# Redesigning an antibody Fv against a response regulatory domain

The target was a response regulatory domain-containing protein, possibly just one domain of it. The modelled site spanned a helix face, nearby strands and loops, mixing charged side chains with hydrophobic ones.

Target sequence: MPNKSLRILIADSDNDQALKIERALNQAGYFRVAPLRGNDALKGLRDAKAGVFDLLLISQKMAGGAGVDPAHYHRENAQFCHIRIYQDADALIAHLVAIMKNIDPPERI

Starting Fv: VH: QITLKESGPTLVKPTQTLTLTCTVSGFSLSDYRVNWIRQPPGKALEWLGVIFRNDYKRYNAAFMSRLTITKDNSKNQVVLTMNNMDPVDTATYYCARVPYDDFSNALEYWGQGTLVTVSS VL: DIQMTQSPSSLSASVGDRVTITCKASQDIEYLLAWYQQKPGKAPKLLIYDASKRHTGVPDRFSGSGYGTDFTFTISSLQPEDIATYFCQQIKDFPLTFGQGTKLEIK

Folding the sequences together gives this model.
């Protein structure tokens, strides 16, 4: 059962990819989802308190390219509880259920 | 200036299909969710449904069998279709917008509303 | 469905009074609640979202608080233009649901 209060951001300069991911999240029961339109919006969130956002889904291109170390990226972006860097929106969507089960595990009895 | 405006017939006969159009200005439907809400005279607000920026839709189960919401981003229009109208469906119908970046389902901008009367 | 129960159903108060309206959710909605003002013949206007955040342009006299199932809306010093019906709405889960409203009148 999805946690409806999770705050999920999608950072992708390709708006069509961001909308695909948002739609897949909406179909999975996550409705507090916002695409970020470019690096300026993402930079505006750097000063937010740690843990204010539950999940960032960010394209590799926006995260700084193929050489980005995910652990280092997360340390520099502590306002997000979870970060997933992806190359391809279709590949991310194919694994979305597993990704969300890890972040939002089913509650025990 | 952000505006939403409902338009369509004000009188509908029982069993007929209602079609209402919400025309938006000052923002793009590719960026924002739009909700439909109604208020029967002297009664509480009832949420009808929502269309998301990505065309995903959710409907109130009480209306789901006869309710359709569609949109045309290029025309700045969101369309409500409700089949098999009954006198109990007499209400003021509103469209309303949700914030872009607030992660909220709060209805921050509303249209002025349009009263639809269902009678013989 | 999450049911929202408001109290009182109506309220009469004098200019300058502190007015308090409560809203109770049938399930835990955390902070995911909004408050609206509706003047006669007009569409509702958003005042408070996420239980306590004022929407842009809303005067400081309007405030909200609460978490879980019990929520409070306060007008700190009632003004003549505050005659309206006030509604809460849970914004956590679909269908979005409203309280039945509180009609506020000035003595």
């Amino acid at each position: 059962m999805p946690n409806k209060s999770l705050r999920i951001l999608i950072a992708d300069s390709d708006n069509d990819q961001a909308l695909k991911i948002e739609r897949a999240l909406n179909q999975a029961g996550y409705f507090r989802v916002a695409p970020l339109r470019g690096n300026d919006a993402l930079k505006g969130l750097r000063d937010a308190k740690a843990g204010v956002f539950d999940l960032l889904l960010i394209s590799q291109k926006m995260a700084g390219g193929a050489g980005v170390d995910p652990a280092h990226y997360h340390r520099e972006n502590a306002q997000f509880c979870h970060i997933r860097i992806y190359q391809d929106a279709d590949a991310l969507i194919a694994h979305l259920v597993a990704i969300m089960k890890n972040i939002d595990p089913p509650e025990r009895i | 200036q952000i505006t939403l405006k409902e338009s369509g017939p004000t009188l509908v006969k029982p069993t007929q299909t209602l079609t209402l159009t919400c025309t938006v200005s000052g923002f793009s439907l590719s960026d924002y969710r739009v909700n439909w809400i109604r208020q029967p005279p002297g009664k509480a607000l009832e949420w009808l449904g929502v269309i998301f920026r990505n065309d995903y839709k959710r409907y109130n189960a009480a209306f789901m069998s006869r309710l359709t919401i569609t949109k045309d981003n290029s025309k700045n229009q969101v369309v409500l279709t409700m089949n098999n109208m009954d006198p109990v469906d007499t209400a003021t119908y509103y469209c309303a917008r949700v914030p872009y970046d607030d992660f909220s389902n709060a209805l921050e901008y509303w249209g002025q509303g349009t009263l639809v009367t269902v009678s013989s | 469905d999450i049911q929202m129960t408001q109290s009182p159903s109506s309220l009469s108060a004098s200019v300058g009074d502190r007015v308090t309206i409560t809203c109770k959710a049938s399930q835990d909605i955390e902070y995911l609640l909004a408050w609206y003002q509706q003047k006669p013949g007009k569409a509702p206007k958003l005042l408070i979202y996420d239980a306590s955040k004022r929407h842009t342009g809303v005067p400081d006299r309007f405030s909200g608080s609460g978490y879980g199932t019990d929520f409070t809306f306060t007008i700190s010093s009632l003004q003549p233009e505050d005659i309206a019906t006030y509604f809460c709405q849970q914004i956590k889960d679909f269908p979005l649901t409203f309280g039945q409203g509180t009609k506020l009148e000035i003595k």

All structures and outcomes here came from computation, and none was measured. Numbering runs sequentially along each chain, without an antibody scheme.

## 1. Heavy-chain F52->W + N54->S + Y56->E + F103->H

This mutant underperformed the starting Fv in silico. It gave no reliable pose, so only the old contacts offered clues. Heavy-chain F103 had nestled among target R7, I8, L9, R32, V33, A34 and F53, a patch that may suit polar histidine poorly. The other changed residues had all touched target N26, so the blame could not be assigned.

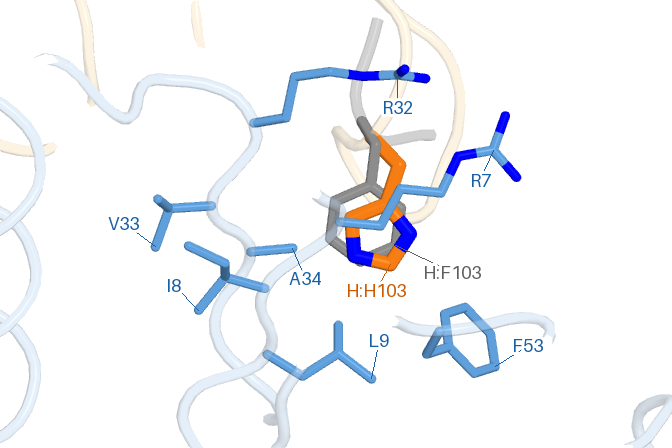
Heavy-chain F103->H near target I8, L9, V33 and F53, with the old side chain gray, the new one orange and target residues blue. In every panel, a dashed line is a polar contact in that particular model; the text counts only contacts that most of the models share.

## 2. Heavy-chain N54->H + D55->R, light-chain Y31->W + F94->L

Together these were predicted to impair binding, and the complex could not be modelled confidently. Heavy-chain D55 had grazed target R23, so arginine may have brought repulsion. The light-chain changes also altered rings that had rested on target R7 and F31.

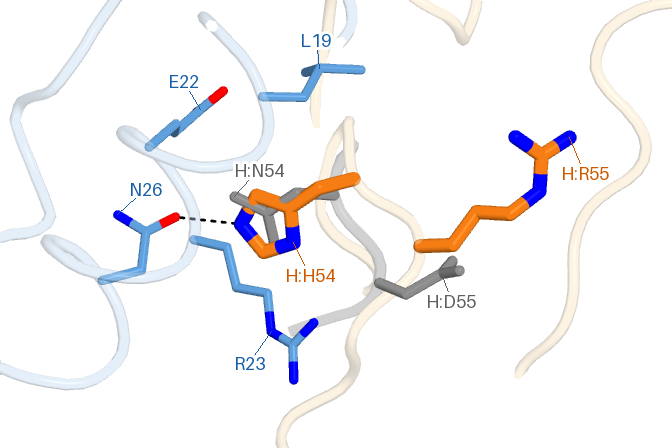
Heavy-chain N54->H + D55->R beside target E22, R23 and N26.

## 3. Light-chain K92->F

This single change made a poorer predicted binder. The CDR-L3 lysine had lain against target K4. Removing a like charge might seem useful, but no dependable pose emerged to explain the result.

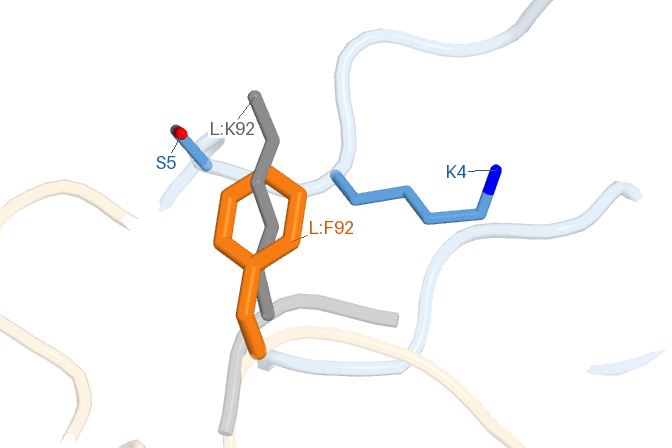
Light-chain K92->F beside target K4 and S5.

## 4. Heavy-chain D31->E + N54->Y + Y100->M, light-chain D50->K

The set was expected to hurt, and its placement was uncertain. Light-chain D50 had formed salt bridges with target R7 and R32, making the charge reversal a plausible culprit. Methionine also lacked the hydroxyl of heavy-chain Y100, a residue that had hydrogen-bonded to target P35 and R37.

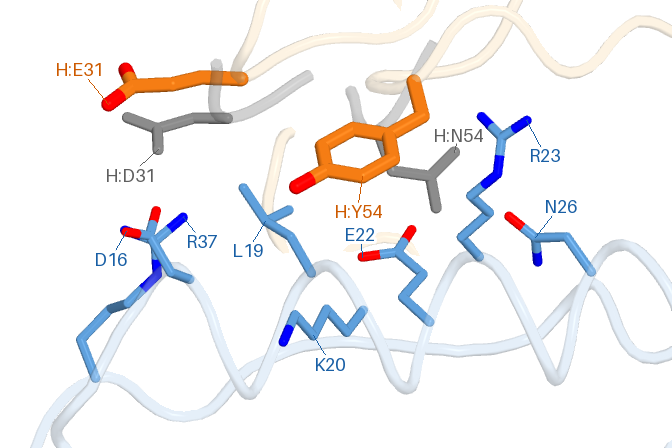
Heavy-chain N54->Y + D31->E near target R23, N26 and R37.

## 5. Heavy-chain N54->S, light-chain E30->N + K92->F

This mutant outperformed the start in silico and became the running best. Heavy-chain S54 preserved the hydrogen bonds to target R23 and N26, and light-chain F92 lay against target K4. Light-chain positions 30 and 31 lost their hydrogen bonds to target S5 and R7. These contacts did not explain the gain, and since K92->F had fared poorly alone, context apparently mattered.

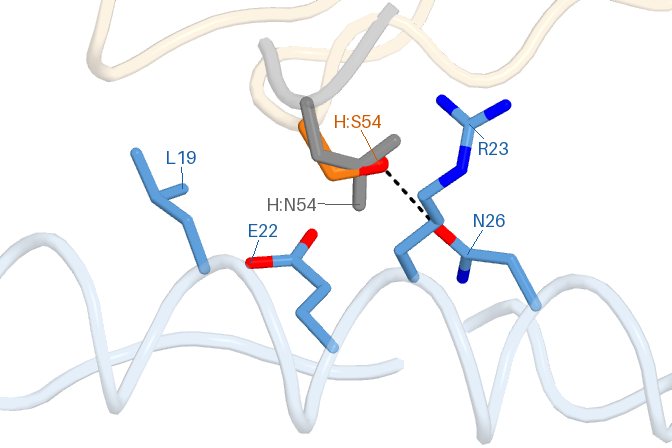
Heavy-chain N54->S beside target R23 and N26.

## 6. Heavy-chain D31->L

Leucine here was predicted to impair binding. It removed a CDR-H1 salt bridge to target R37, the likely cost, although the new pose was too uncertain to inspect.

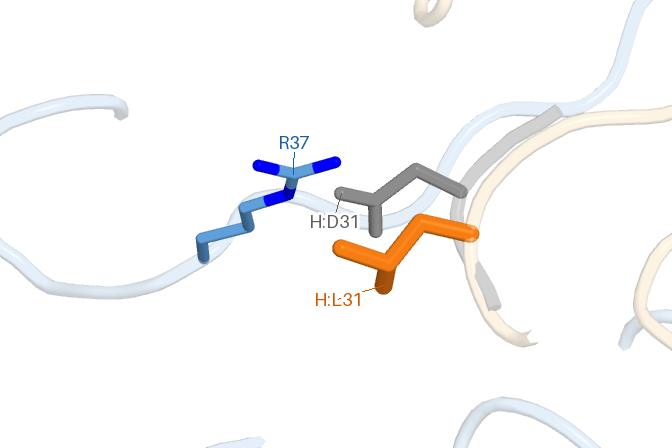
Heavy-chain D31->L beside target R37.

## 7. Light-chain L32->Y

The result was a far better predicted binder, and the change was carried forward. Leucine had touched target K4 and R32, whereas tyrosine settled against R32. Light-chain Y31 regained its hydrogen bond to target R7, and the light-chain F92 backbone gained one to target R32. An aromatic face suits arginine's flat, charged end, and may have steadied the neighbouring loops.

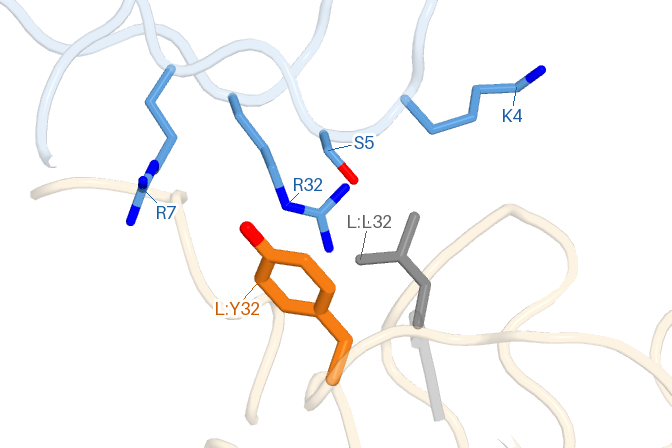
Light-chain L32->Y among target K4, S5, R7 and R32.

## 8. Heavy-chain Y56->T + D101->L + N105->Y, light-chain Y32->W

Predicted binding was about unchanged, so the running best stood. Light-chain W32 stayed on target R32 and hydrogen-bonded to S5, while heavy-chain Y105 reached target F31 and R32. Heavy-chain T56 hydrogen-bonded to target N26 but no longer covered Q27. Gains and losses may have cancelled.

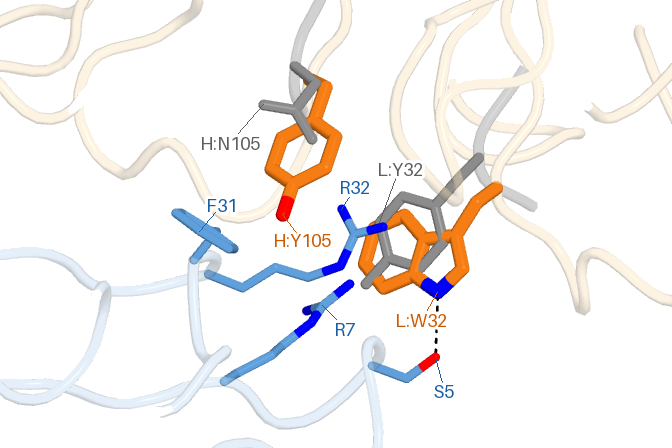
Light-chain Y32->W and heavy-chain N105->Y near target S5, F31 and R32.

## 9. Light-chain F94->Y

This change made little difference in silico and was not kept. Either ring rested on target F31, and the added hydroxyl found no steady partner on the target.

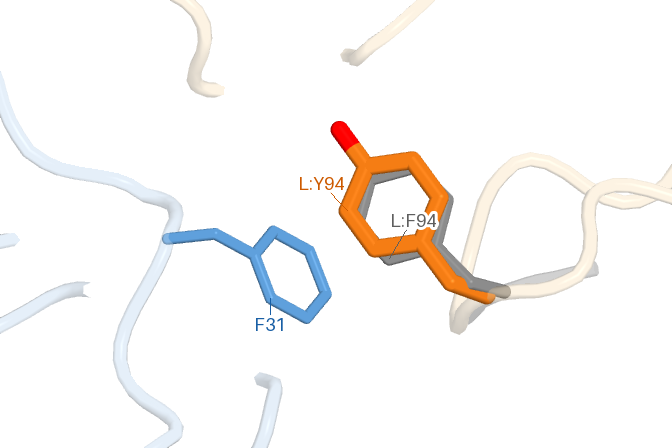
Light-chain F94->Y beside target F31.

## 10. Heavy-chain R58->L + N105->L, light-chain K53->T + F94->Y

These changes were predicted to improve binding, and all were kept. Heavy-chain L58 and L105 packed against target F31 and R32 respectively, where their polar predecessors had made little or no contact. That packing probably helped, as might shedding positive charge near a basic surface. Light-chain T53 stayed clear of the target, and F94->Y had been neutral alone.

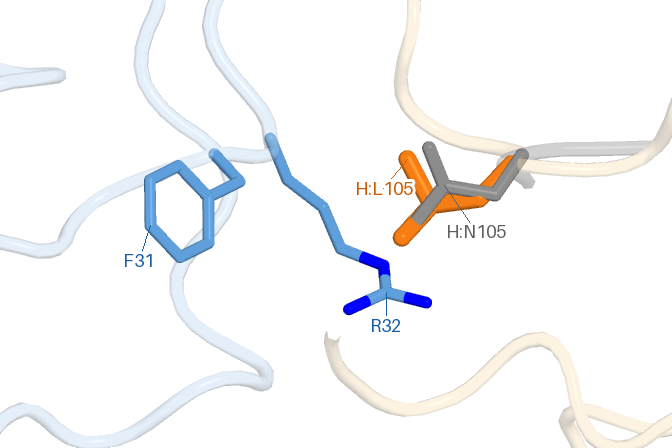
Heavy-chain N105->L beside target F31 and R32.

## 11. Heavy-chain R53->N + S54->Q + F103->E, light-chain I91->D

This mutant underperformed badly in silico. Heavy-chain E103 gained a salt bridge to target R7 but abandoned the hydrophobic patch. Heavy-chain N53 offered target E22 only a hydrogen bond in place of a salt bridge, and no longer reached L19 or P35. The new ion pair apparently could not offset such losses.

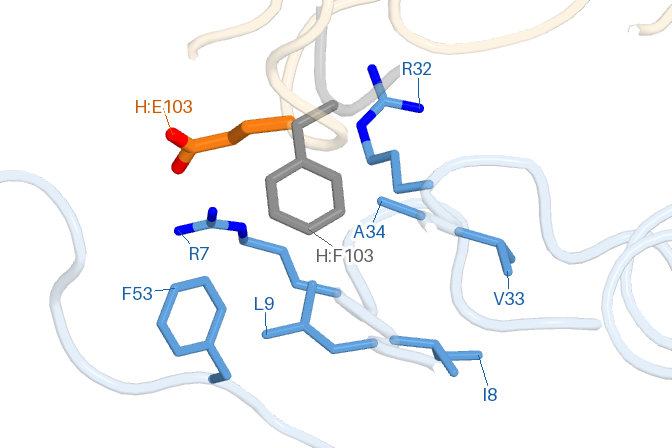
Heavy-chain F103->E among target R7, L9, A34 and F53.

## 12. Heavy-chain R53->F + S54->H + D102->E

The combination was expected to hurt greatly. Phenylalanine still touched target L19 and E22, but could supply neither arginine's salt bridge to E22 nor its hydrogen bond to the V33 backbone. Heavy-chain E102 left a negative charge near target E22, and heavy-chain D31 and Y100 lost their bonds to target R37.

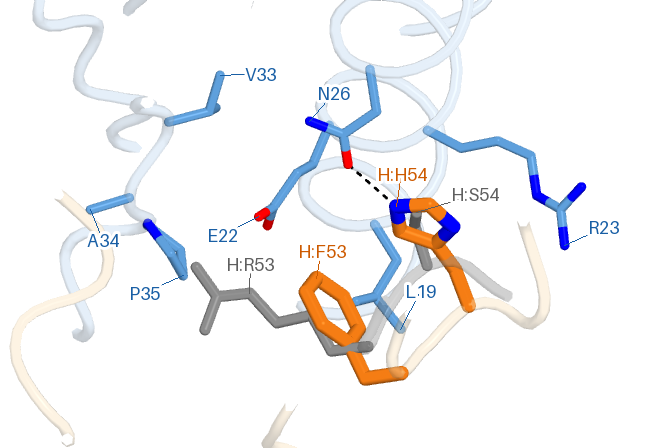
Heavy-chain R53->F + S54->H near target L19, E22, R23 and N26.

## 13. Heavy-chain S30->A + S54->N + Y100->S + D102->S

This mutant roughly tied the running best in silico and was set aside. Heavy-chain S102 touched target A34 and removed the like charge near E22, while heavy-chain S100 gave up target P35 and R37, perhaps an even trade. Heavy-chain N54 made the same contacts as serine, and position 30 was peripheral.

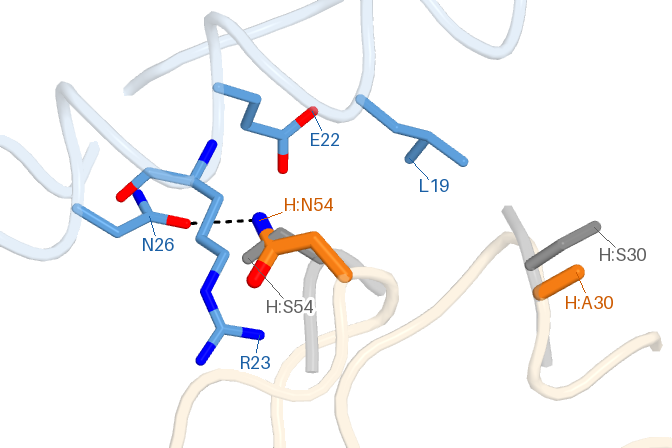
Heavy-chain S54->N + S30->A near target L19, R23 and N26.

## 14. Heavy-chain Y100->S + D102->M + L105->I, light-chain F92->Y

This set was expected to help and became the running best. Heavy-chain M102 replaced the charge near target E22 with packing on target A34 and F53, and light-chain Y92 added a hydrogen bond to the target K4 backbone. Heavy-chain I105 stayed on target R32. Either gain may have helped outweigh the loss of heavy-chain Y100's contacts and F103's backbone hydrogen bond.

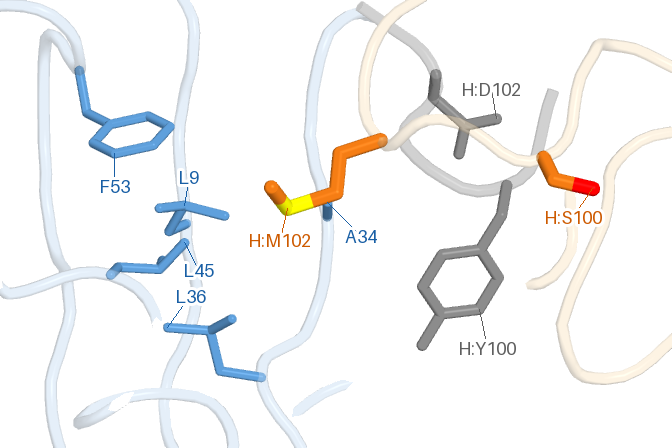
Heavy-chain D102->M + Y100->S near target L9, A34 and F53, with the old binder laid onto the new pose.

## 15. Heavy-chain F52->W + L58->G, light-chain Y92->L

A far poorer predicted binder resulted. Glycine left no side chain to cover target F31, and light-chain L92 lost the hydrogen bond to target K4. Heavy-chain W52 kept the same partners, though its bulk may explain why neighbouring S54 lost its bond to target N26.

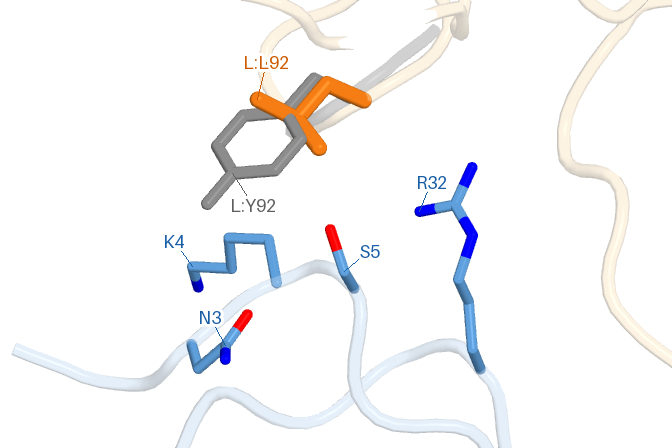
Light-chain Y92->L near target K4, S5 and R32.

## 16. Heavy-chain I105->F, light-chain Y32->L + Y92->F + Y94->F

These changes were predicted to impair binding. Light-chain L32 only skimmed target S5 and R32, and light-chain F92 lost the hydrogen bond to target K4. Heavy-chain F105 reached target F31, but heavy-chain R33 lost its bond to that residue's backbone. Undoing mutant 7 was probably part of the cost.

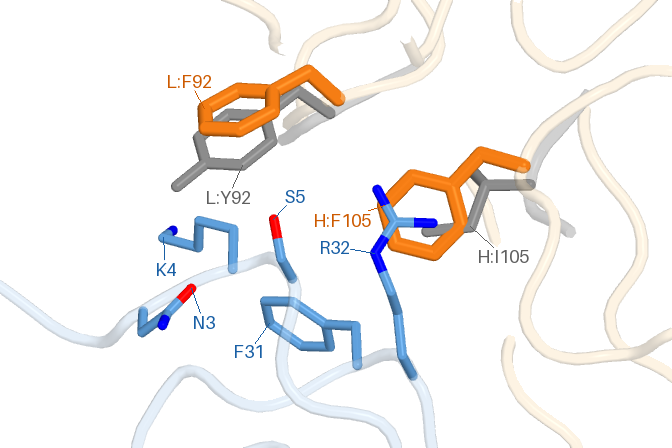
Light-chain Y92->F and heavy-chain I105->F near target K4, F31 and R32.

## 17. Heavy-chain D55->Y + M102->G, light-chain Y32->Q + Y94->L

In silico, this mutant underperformed by a wide margin. Heavy-chain G102 lost methionine's packing on target A34 and F53, and may have loosened CDR-H3, where F103 and I105 also shed contacts. Light-chain Q32 hydrogen-bonded to target R32 but lacked the ring's packing. The other changed positions kept their contacts.

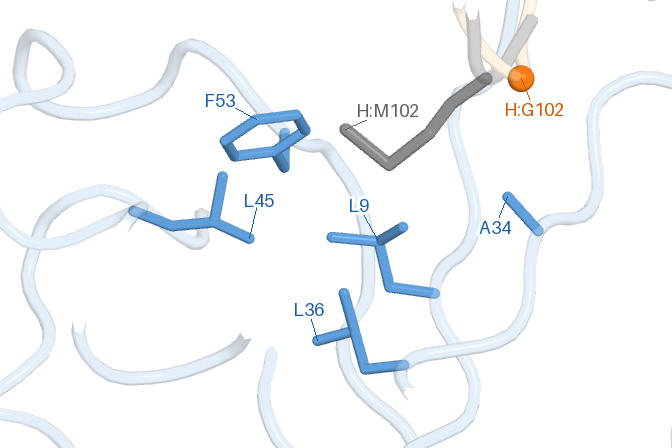
Heavy-chain M102->G near target L9, A34 and F53.

## The final design and what the target wants

Mutant 14 was the overall best, a far better predicted binder than the start, with a confidently modelled interface. It carried heavy-chain N54->S + R58->L + Y100->S + D102->M + N105->I and light-chain E30->N + L32->Y + K53->T + K92->Y + F94->Y.

Final Fv: VH: QITLKESGPTLVKPTQTLTLTCTVSGFSLSDYRVNWIRQPPGKALEWLGVIFRSDYKLYNAAFMSRLTITKDNSKNQVVLTMNNMDPVDTATYYCARVPSDMFSIALEYWGQGTLVTVSS VL: DIQMTQSPSSLSASVGDRVTITCKASQDINYYLAWYQQKPGKAPKLLIYDASTRHTGVPDRFSGSGYGTDFTFTISSLQPEDIATYFCQQIYDYPLTFGQGTKLEIK

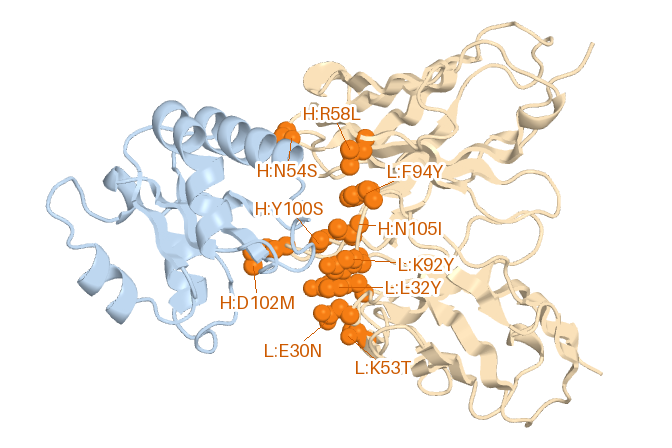
The final complex, with the target pale blue, the binder pale orange and side chains that differ from the start as orange spheres.

The predictions favored a hydrophobic CDR-H3, with heavy-chain F103 and M102 on the patch around target A34 and F53. Along the helix, they favored heavy-chain R53 paired with target E22, and serine or asparagine at heavy-chain 54 bonding to target N26. Target F31 was best surrounded by nonpolar surface from heavy-chain F52 and L58 and a ring at light-chain 94.

Target R32 suited an aliphatic residue at heavy-chain 105 and an aromatic one at light-chain 32, where tyrosine gave the only predicted gain traced to a single change. Light-chain Y92 and D93 held target K4 through a hydrogen bond and a salt bridge.

The predictions argued against polar residues at heavy-chain 103, losing the arginine at heavy-chain 53, glycine at packing positions, and positive charge beside the target's arginines. Most of these lessons came from combined changes, so they remain inferences about individual positions.